# Side-chain swaps in a minibinder against a cupin domain

The target was a cupin domain-containing protein, or possibly one domain of a larger chain. The site lay on a set of β-strands and their adjoining loops, where leucines and prolines sat beside acidic side chains. All structures and binding effects described here were computed, and none was measured.

Target sequence: MIITTASAAAAVILGPHGERIRLRCLARRSMLAGACESFDHLRLSPGAHHVLPGQNETENVLYVLRGSLLVGGSPDEPDHLAVDGDLLLARRGTPLHLDAGPLGAELLCLALAAPRRASATRDALARRRAERRTRP

Starting binder, a helical design of 84 residues: GEEEERRERKKTLERVGIRAGKAYARKKHEAAGISNPTREERAALYREYYQQQFEKGKSSDDDAKAVFAALTDEDLEEILRESQ

At the start, the binder's helix 1 lay against target H17, P46, L70, P78, L81 and G101, with binder R19 forming salt bridges to target D79 and D99. Helix 2 reached target S68, L81, D84, P102 and L103. Every swap below was made in the binder, and each variant was compared with the current lead, initially this starting design.

## T12E, A20G and F54I

Binder A20 rested on target L70, while T12 grazed target H17 and E19, and F54 grazed target L103. The swaps were expected to hurt binding badly. The variant could not be placed reliably on the target. Glycine removes a packing methyl group and favors helices less than alanine, which may have contributed.

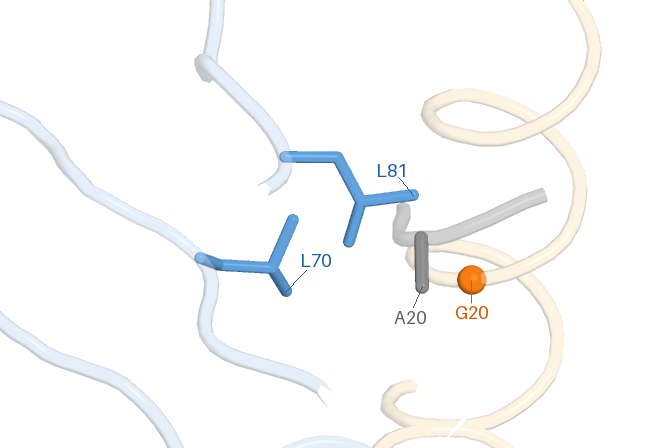
A20G near target L70 and L81, with the variant laid onto the earlier pose; close-ups show old side chains in gray, new ones in orange and target residues in blue. The close-ups each come from a single predicted structure, whose polar contacts are dashed; some don't hold up in repeat predictions, and the text doesn't count them.

## A20F, K27W and Q53M

Binder A20 touched target L70, K27 lay at the margin of target L81 and D86, and Q53 leaned on target L103. This combination was expected to help, and it became the current lead.

F20 spread across target S68, L69, L70, L81, A100, G101 and P102. W27 covered target L81 and V83, and M53 reached both P102 and L103. The pose shifted, bringing binder L13 onto target P102 but costing the E8 contact with target H17, R26 packing on target P78 and the Y49 hydrogen bond to target S68. Burying more of this largely nonpolar surface probably outweighed those losses, although no single swap could be credited.

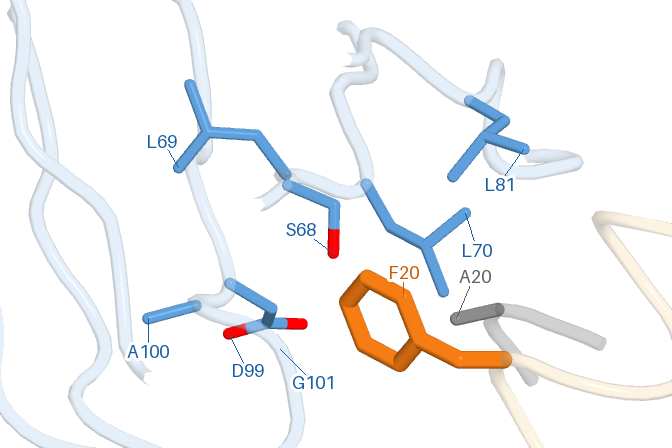
A20F among target S68, L69, L70, L81, D99, A100 and G101.

## G57A and A66E

Binder G57, in helix 2, only brushed target L103, and A66, in helix 3, had no lasting target contact. Together the swaps were expected to help, so both were carried forward.

Neither new side chain added a steady contact. Elsewhere, binder K56 settled on target L103 and Y24 drew away from target L81. The contacts did not explain the gain, though alanine may have steadied helix 2.

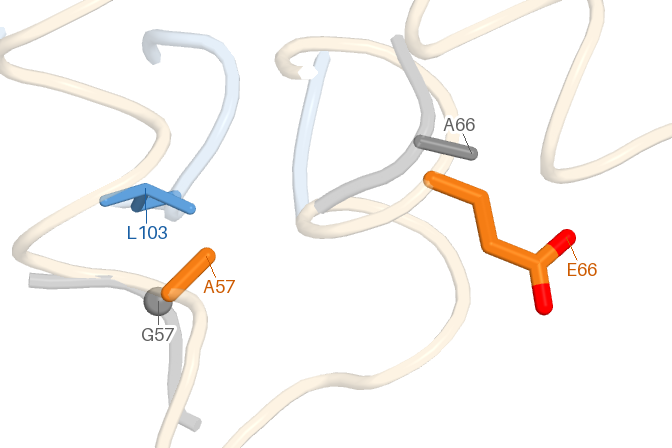
G57A and A66E, shown with target L103.

## R19S, Y24V and R26L

Binder R19 lay along target L70 and D99, formed a salt bridge with D99 and hydrogen-bonded to the P78 backbone. Y24 skimmed target L81, and R26 hydrogen-bonded to the backbone of target D79. Replacing them was expected to hurt severely, and no dependable pose emerged. Serine lacks arginine's reach and charge, and leucine has no side-chain hydrogen-bond donor, so the binder plausibly lost its hold on this acidic patch.

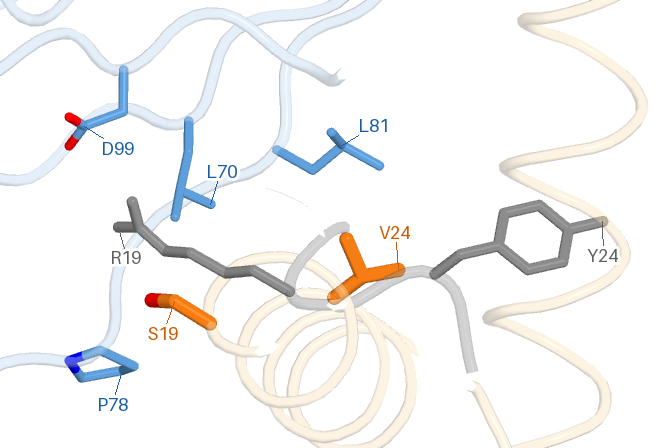
R19S and Y24V beside target L70, P78, L81 and D99.

## F20Y and K56I

Binder F20 occupied the patch between target L70, L81 and P102, and K56 rested against target L103. The pair was expected to hurt binding considerably.

Y20 nevertheless kept the ring's packing and added hydrogen bonds to the backbone of target L70, D99 and G101. I56 still touched target L103, although binder M53 left target P102. These contacts did not account for so large a drop. One possibility was that burying the hydroxyl cost more than its hydrogen bonds returned.

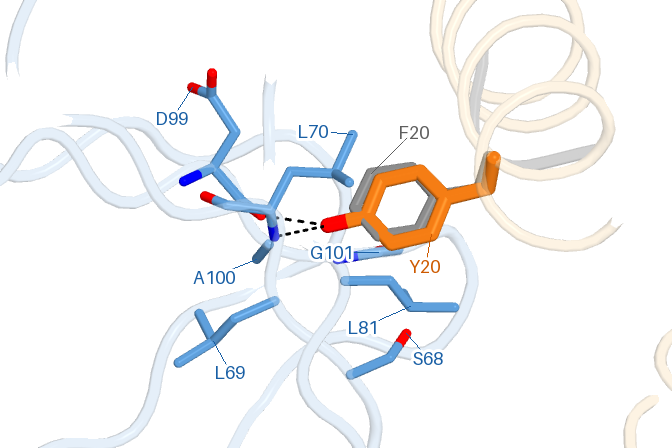
F20Y among target S68, L69, L70, L81, D99, A100 and G101.

## R15V, Y49E and A64S

Binder R15, Y49 and A64 made only glancing contact with target E19, P102 and L103, respectively. The swaps were expected to hurt greatly, leaving the binder's placement uncertain. Putting charged or polar groups beside the nonpolar P102–L103 loop may have been costly, as may putting valine, a poorer helix former, into helix 1.

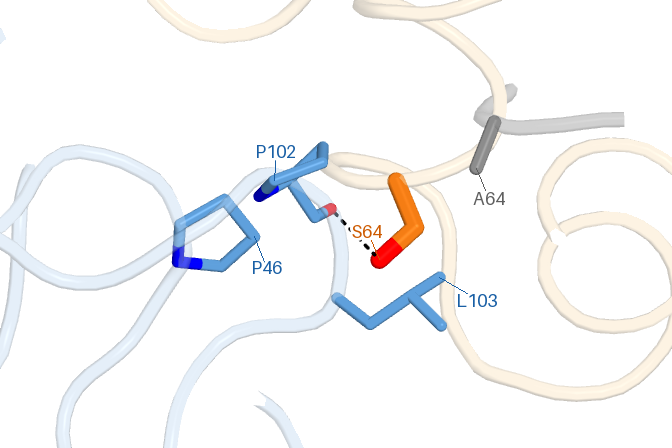
A64S near target P46, P102 and L103.

## R19Y and Y24F

Binder R19 linked target L70, P78 and D99, while Y24 sat at the fringe of target L81. This variant was expected to hurt by a wide margin.

Y19 stayed on target L70 and hydrogen-bonded to D79, but lost the D99 salt bridge and the P78 backbone bond. F24 remained peripheral, and binder W27 came off target L81. A neutral ring apparently made a poor substitute for arginine beside the aspartates.

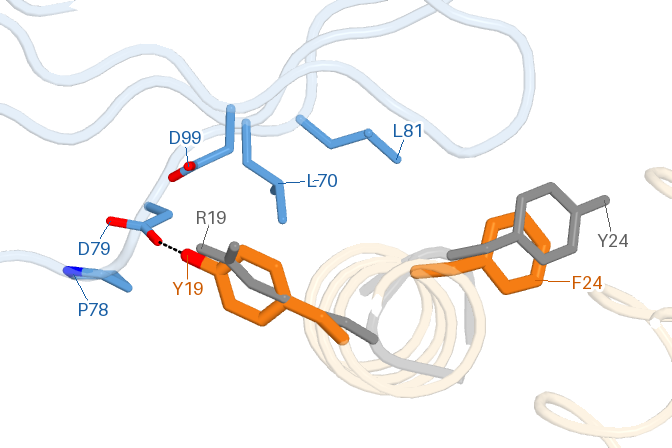
R19Y and Y24F beside target L70, P78, D79, L81 and D99.

## R15I, A23L and Y49F

Binder A23 sat against target L70, with R15 just reaching target E19 and Y49 just reaching target P102. The three swaps were expected to hurt heavily, and the prediction settled on no convincing pose. Leucine may have been too bulky for the space over target L70, but the other swaps could also have been responsible.

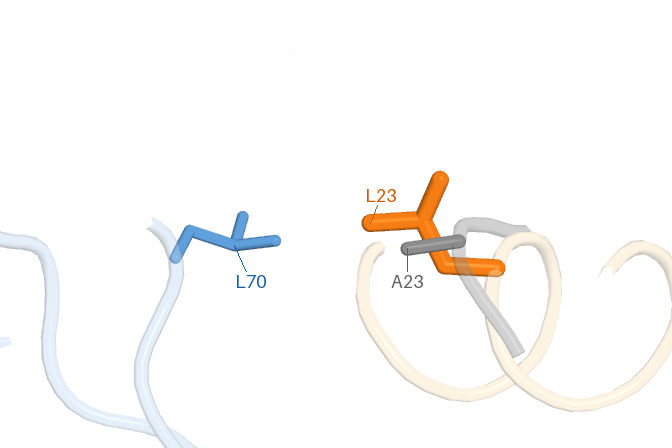
A23L next to target L70.

## R6K, L13Y and W27K

Binder R6 had no steady partner, L13 touched target P46 and P102, and W27 lay on target L81. These swaps were expected to hurt.

K6 stayed out of the interface, and Y13 kept target P46 but lost P102. K27 retained contact with target L81, adding a hydrogen bond to its backbone and a salt bridge to D86. These probably exposed polar interactions seemed not to repay the loss of the tryptophan ring and the proline contact.

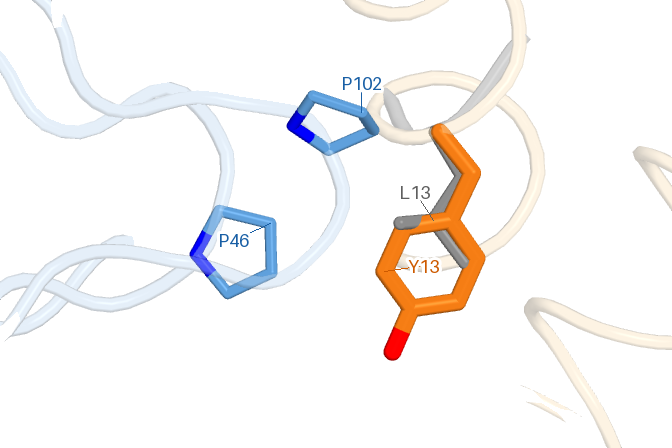
L13Y beside target P46 and P102.

## R15F, A23G and K56E

Binder R15 grazed target E19, while A23 and K56 leaned on target L70 and L103, respectively. The set was expected to hurt substantially, and no trustworthy pose was found. Glycine could have loosened helix 1 and its packing, and removing positive charges may have been unfavorable near the target's acidic residues.

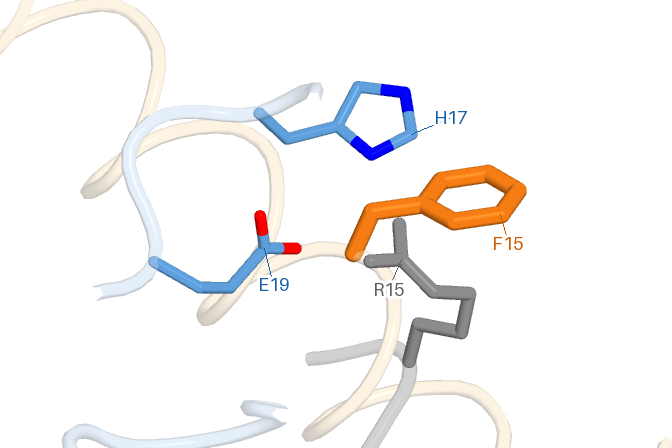
R15F near target H17 and E19, with the variant laid onto the earlier pose.

## G17L, V67F and E74A

Binder G17, in helix 1, scarcely met target P102. Neither V67 in helix 3 nor E74 in helix 4 held a target contact. The combination was expected to help and became the current lead.

L17 packed against target P102, F67 reached target G18 and P46, and A74 stayed clear of the target. Binder Y49 closed onto target P102, while L13 left P46. New salt bridges joined binder D61 to target R43 and binder D63 to target R20. The gain probably reflected fuller packing around the prolines and the engagement of helix 3 with a basic patch.

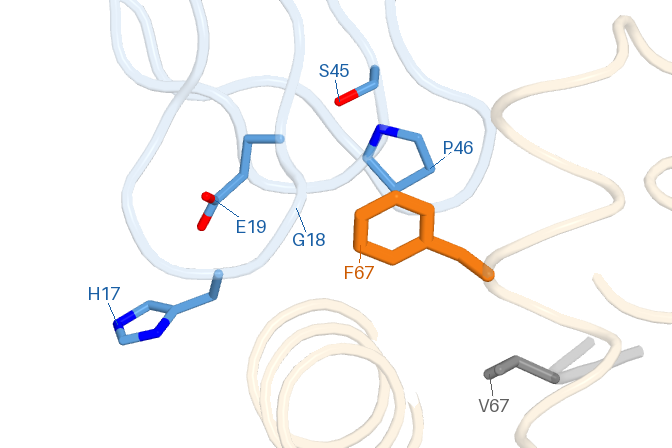
V67F with target H17, G18, E19, S45 and P46, the old binder being laid onto the new pose.

## F20N, Y49L and E66I

Binder F20 filled its broad patch, Y49 touched target P102, and E66 by now formed a salt bridge with target R20. Exchanging them was expected to hurt.

N20 reached only target L70 and P102, and L49 and I66 had no stable partners. Binder D61 and D63 lost their bridges to target R43, and D63 also lost target R20. Binder D62 picked up target R43, and Y24 returned to target L81, but this apparently did not offset the reduced packing and charge pairing.

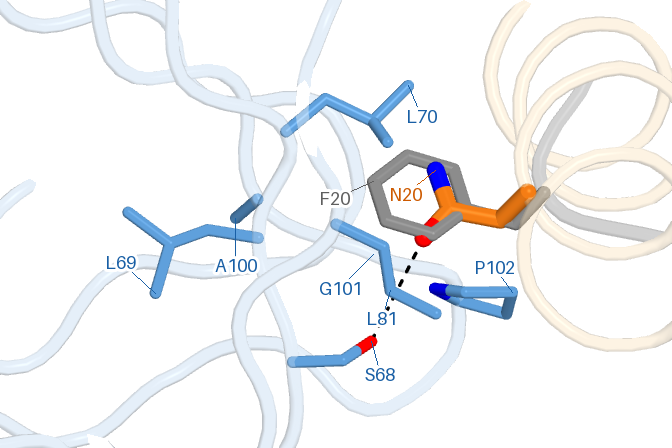
F20N among target S68, L69, L70, L81, A100, G101 and P102.

## I18L, E55R and D63E

Binder I18 and E55 had no persistent target contacts. D63 touched target S45 and formed salt bridges with target R20, R22 and R43. The variant was expected to hurt binding.

L18 and R55 likewise found no partners, and E63 kept only the bridge to target R22. Because glutamate preserves the charge, the shorter aspartate probably fitted the arginine cluster better, though indirect effects of the other swaps remained possible.

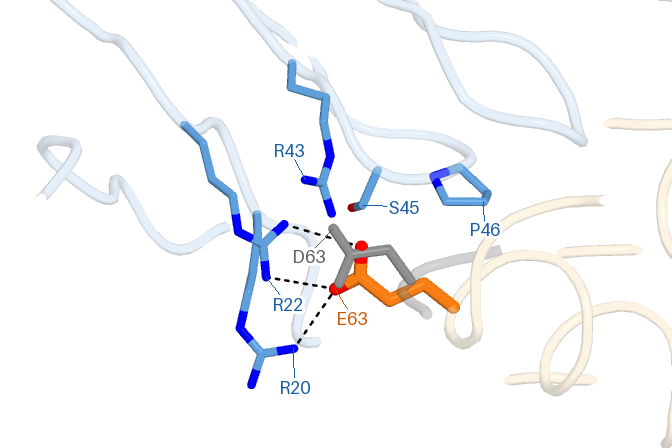
D63E with target R20, R22, R43, S45 and P46.

## R19K and F20R

Binder R19 paired with target D99 and the P78 backbone, and neighboring F20 covered the patch around target L70. Changing both was expected to hurt sharply, and the complex had no well-defined arrangement. Lysine keeps the charge but lacks arginine's flat hydrogen-bonding group, and R20 would have brought a charge onto a largely nonpolar surface.

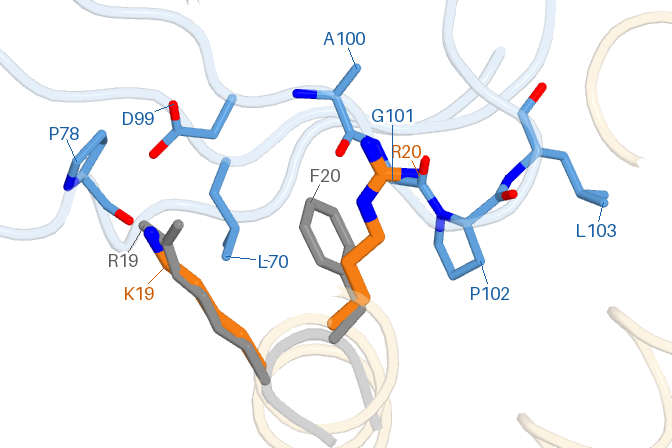
F20R and R19K near target L70, P78 and D99 through L103, with the variant laid onto the earlier pose.

## R19H, F20L and F67Y

Binder R19 held target D99 and P78, F20 spanned target L70, L81 and P102, and F67 lay on target G18 and P46. These swaps were expected to hurt a great deal.

H19 retained only target L70, L20 only L81 and P102, and Y67 moved over to P102. Binder D63 also lost its bridge to target R43. The shorter side chains at 19 and 20 seemed unable to supply the earlier charge pairing and coverage.

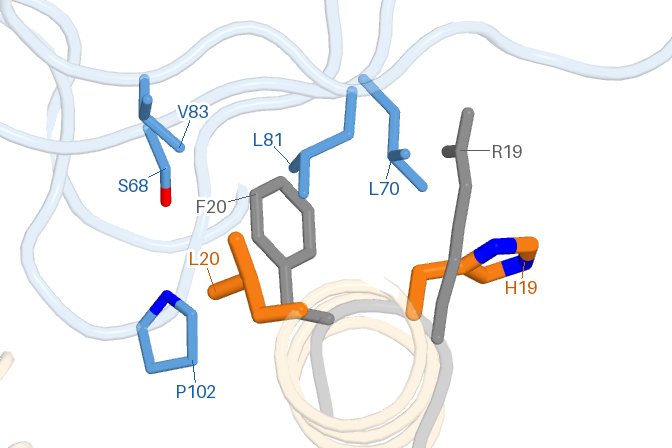
F20L and R19H with target S68, L70, L81, V83 and P102, the old binder being laid onto the new pose.

## L13F, R19D and F20L

Binder L13 touched target P102, R19 bridged to target D99, and F20 sat over target L70 and its neighbors. This set was expected to hurt strongly, and it yielded no reliable pose. Aspartate at 19 would probably have repelled target D99, while leucine offered less surface than the ring it replaced.

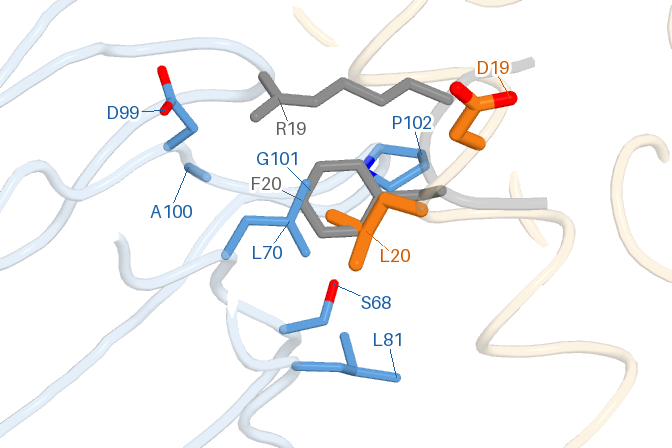
F20L and R19D among target S68, L70, L81, D99, A100, G101 and P102.

## The final design

The best design carried G17L, A20F, K27W, Q53M, G57A, A66E, V67F and E74A. It was predicted to bind far better than the starting design, with a confidently modelled interface.

Final sequence: GEEEERRERKKTLERVLIRFGKAYARWKHEAAGISNPTREERAALYREYYQQMFEKAKSSDDDAKEFFAALTDADLEEILRESQ

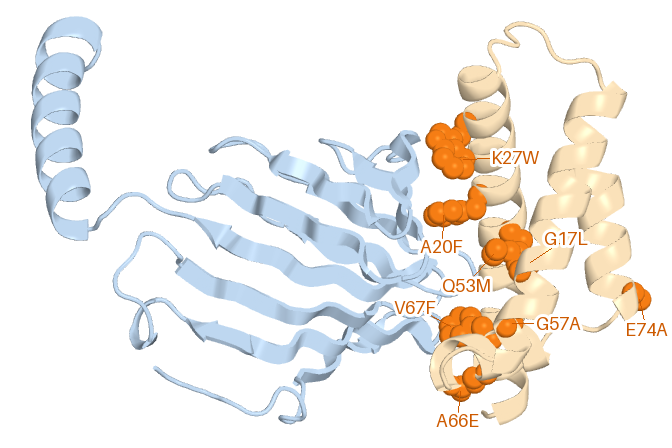
The whole final complex, with the target in pale blue, the binder in pale orange and side chains that differ from the start as orange spheres.

## What the predictions favored

Every swap came in combination, so preferences at individual positions were inferences. The predictions favored arginine at binder position 19, reaching target D99 and the P78 backbone, next to phenylalanine at 20, covering the patch bounded by target L70, L81 and P102. Every variant that replaced either residue was expected to hurt, even with lysine at 19 or tyrosine at 20.

Around this pair, the favored side chains were mostly hydrophobic. Binder L13, V16, L17, Y49, M53, A64 and F68 enclosed target P102 and L103, W27 covered target L81, and F67 met target G18 and P46. Target R20, R22 and R43 were best matched by acids, with binder D63 at the center and D61 and E66 alongside.

The predictions argued against polar or charged groups at binder position 20, a longer acid at 63, and glycine in the contact face of helix 1. Variants that replaced R15, A23, Y49 or K56 also fared poorly, for less certain reasons. An added hydrogen bond or salt bridge did not by itself signal better predicted binding.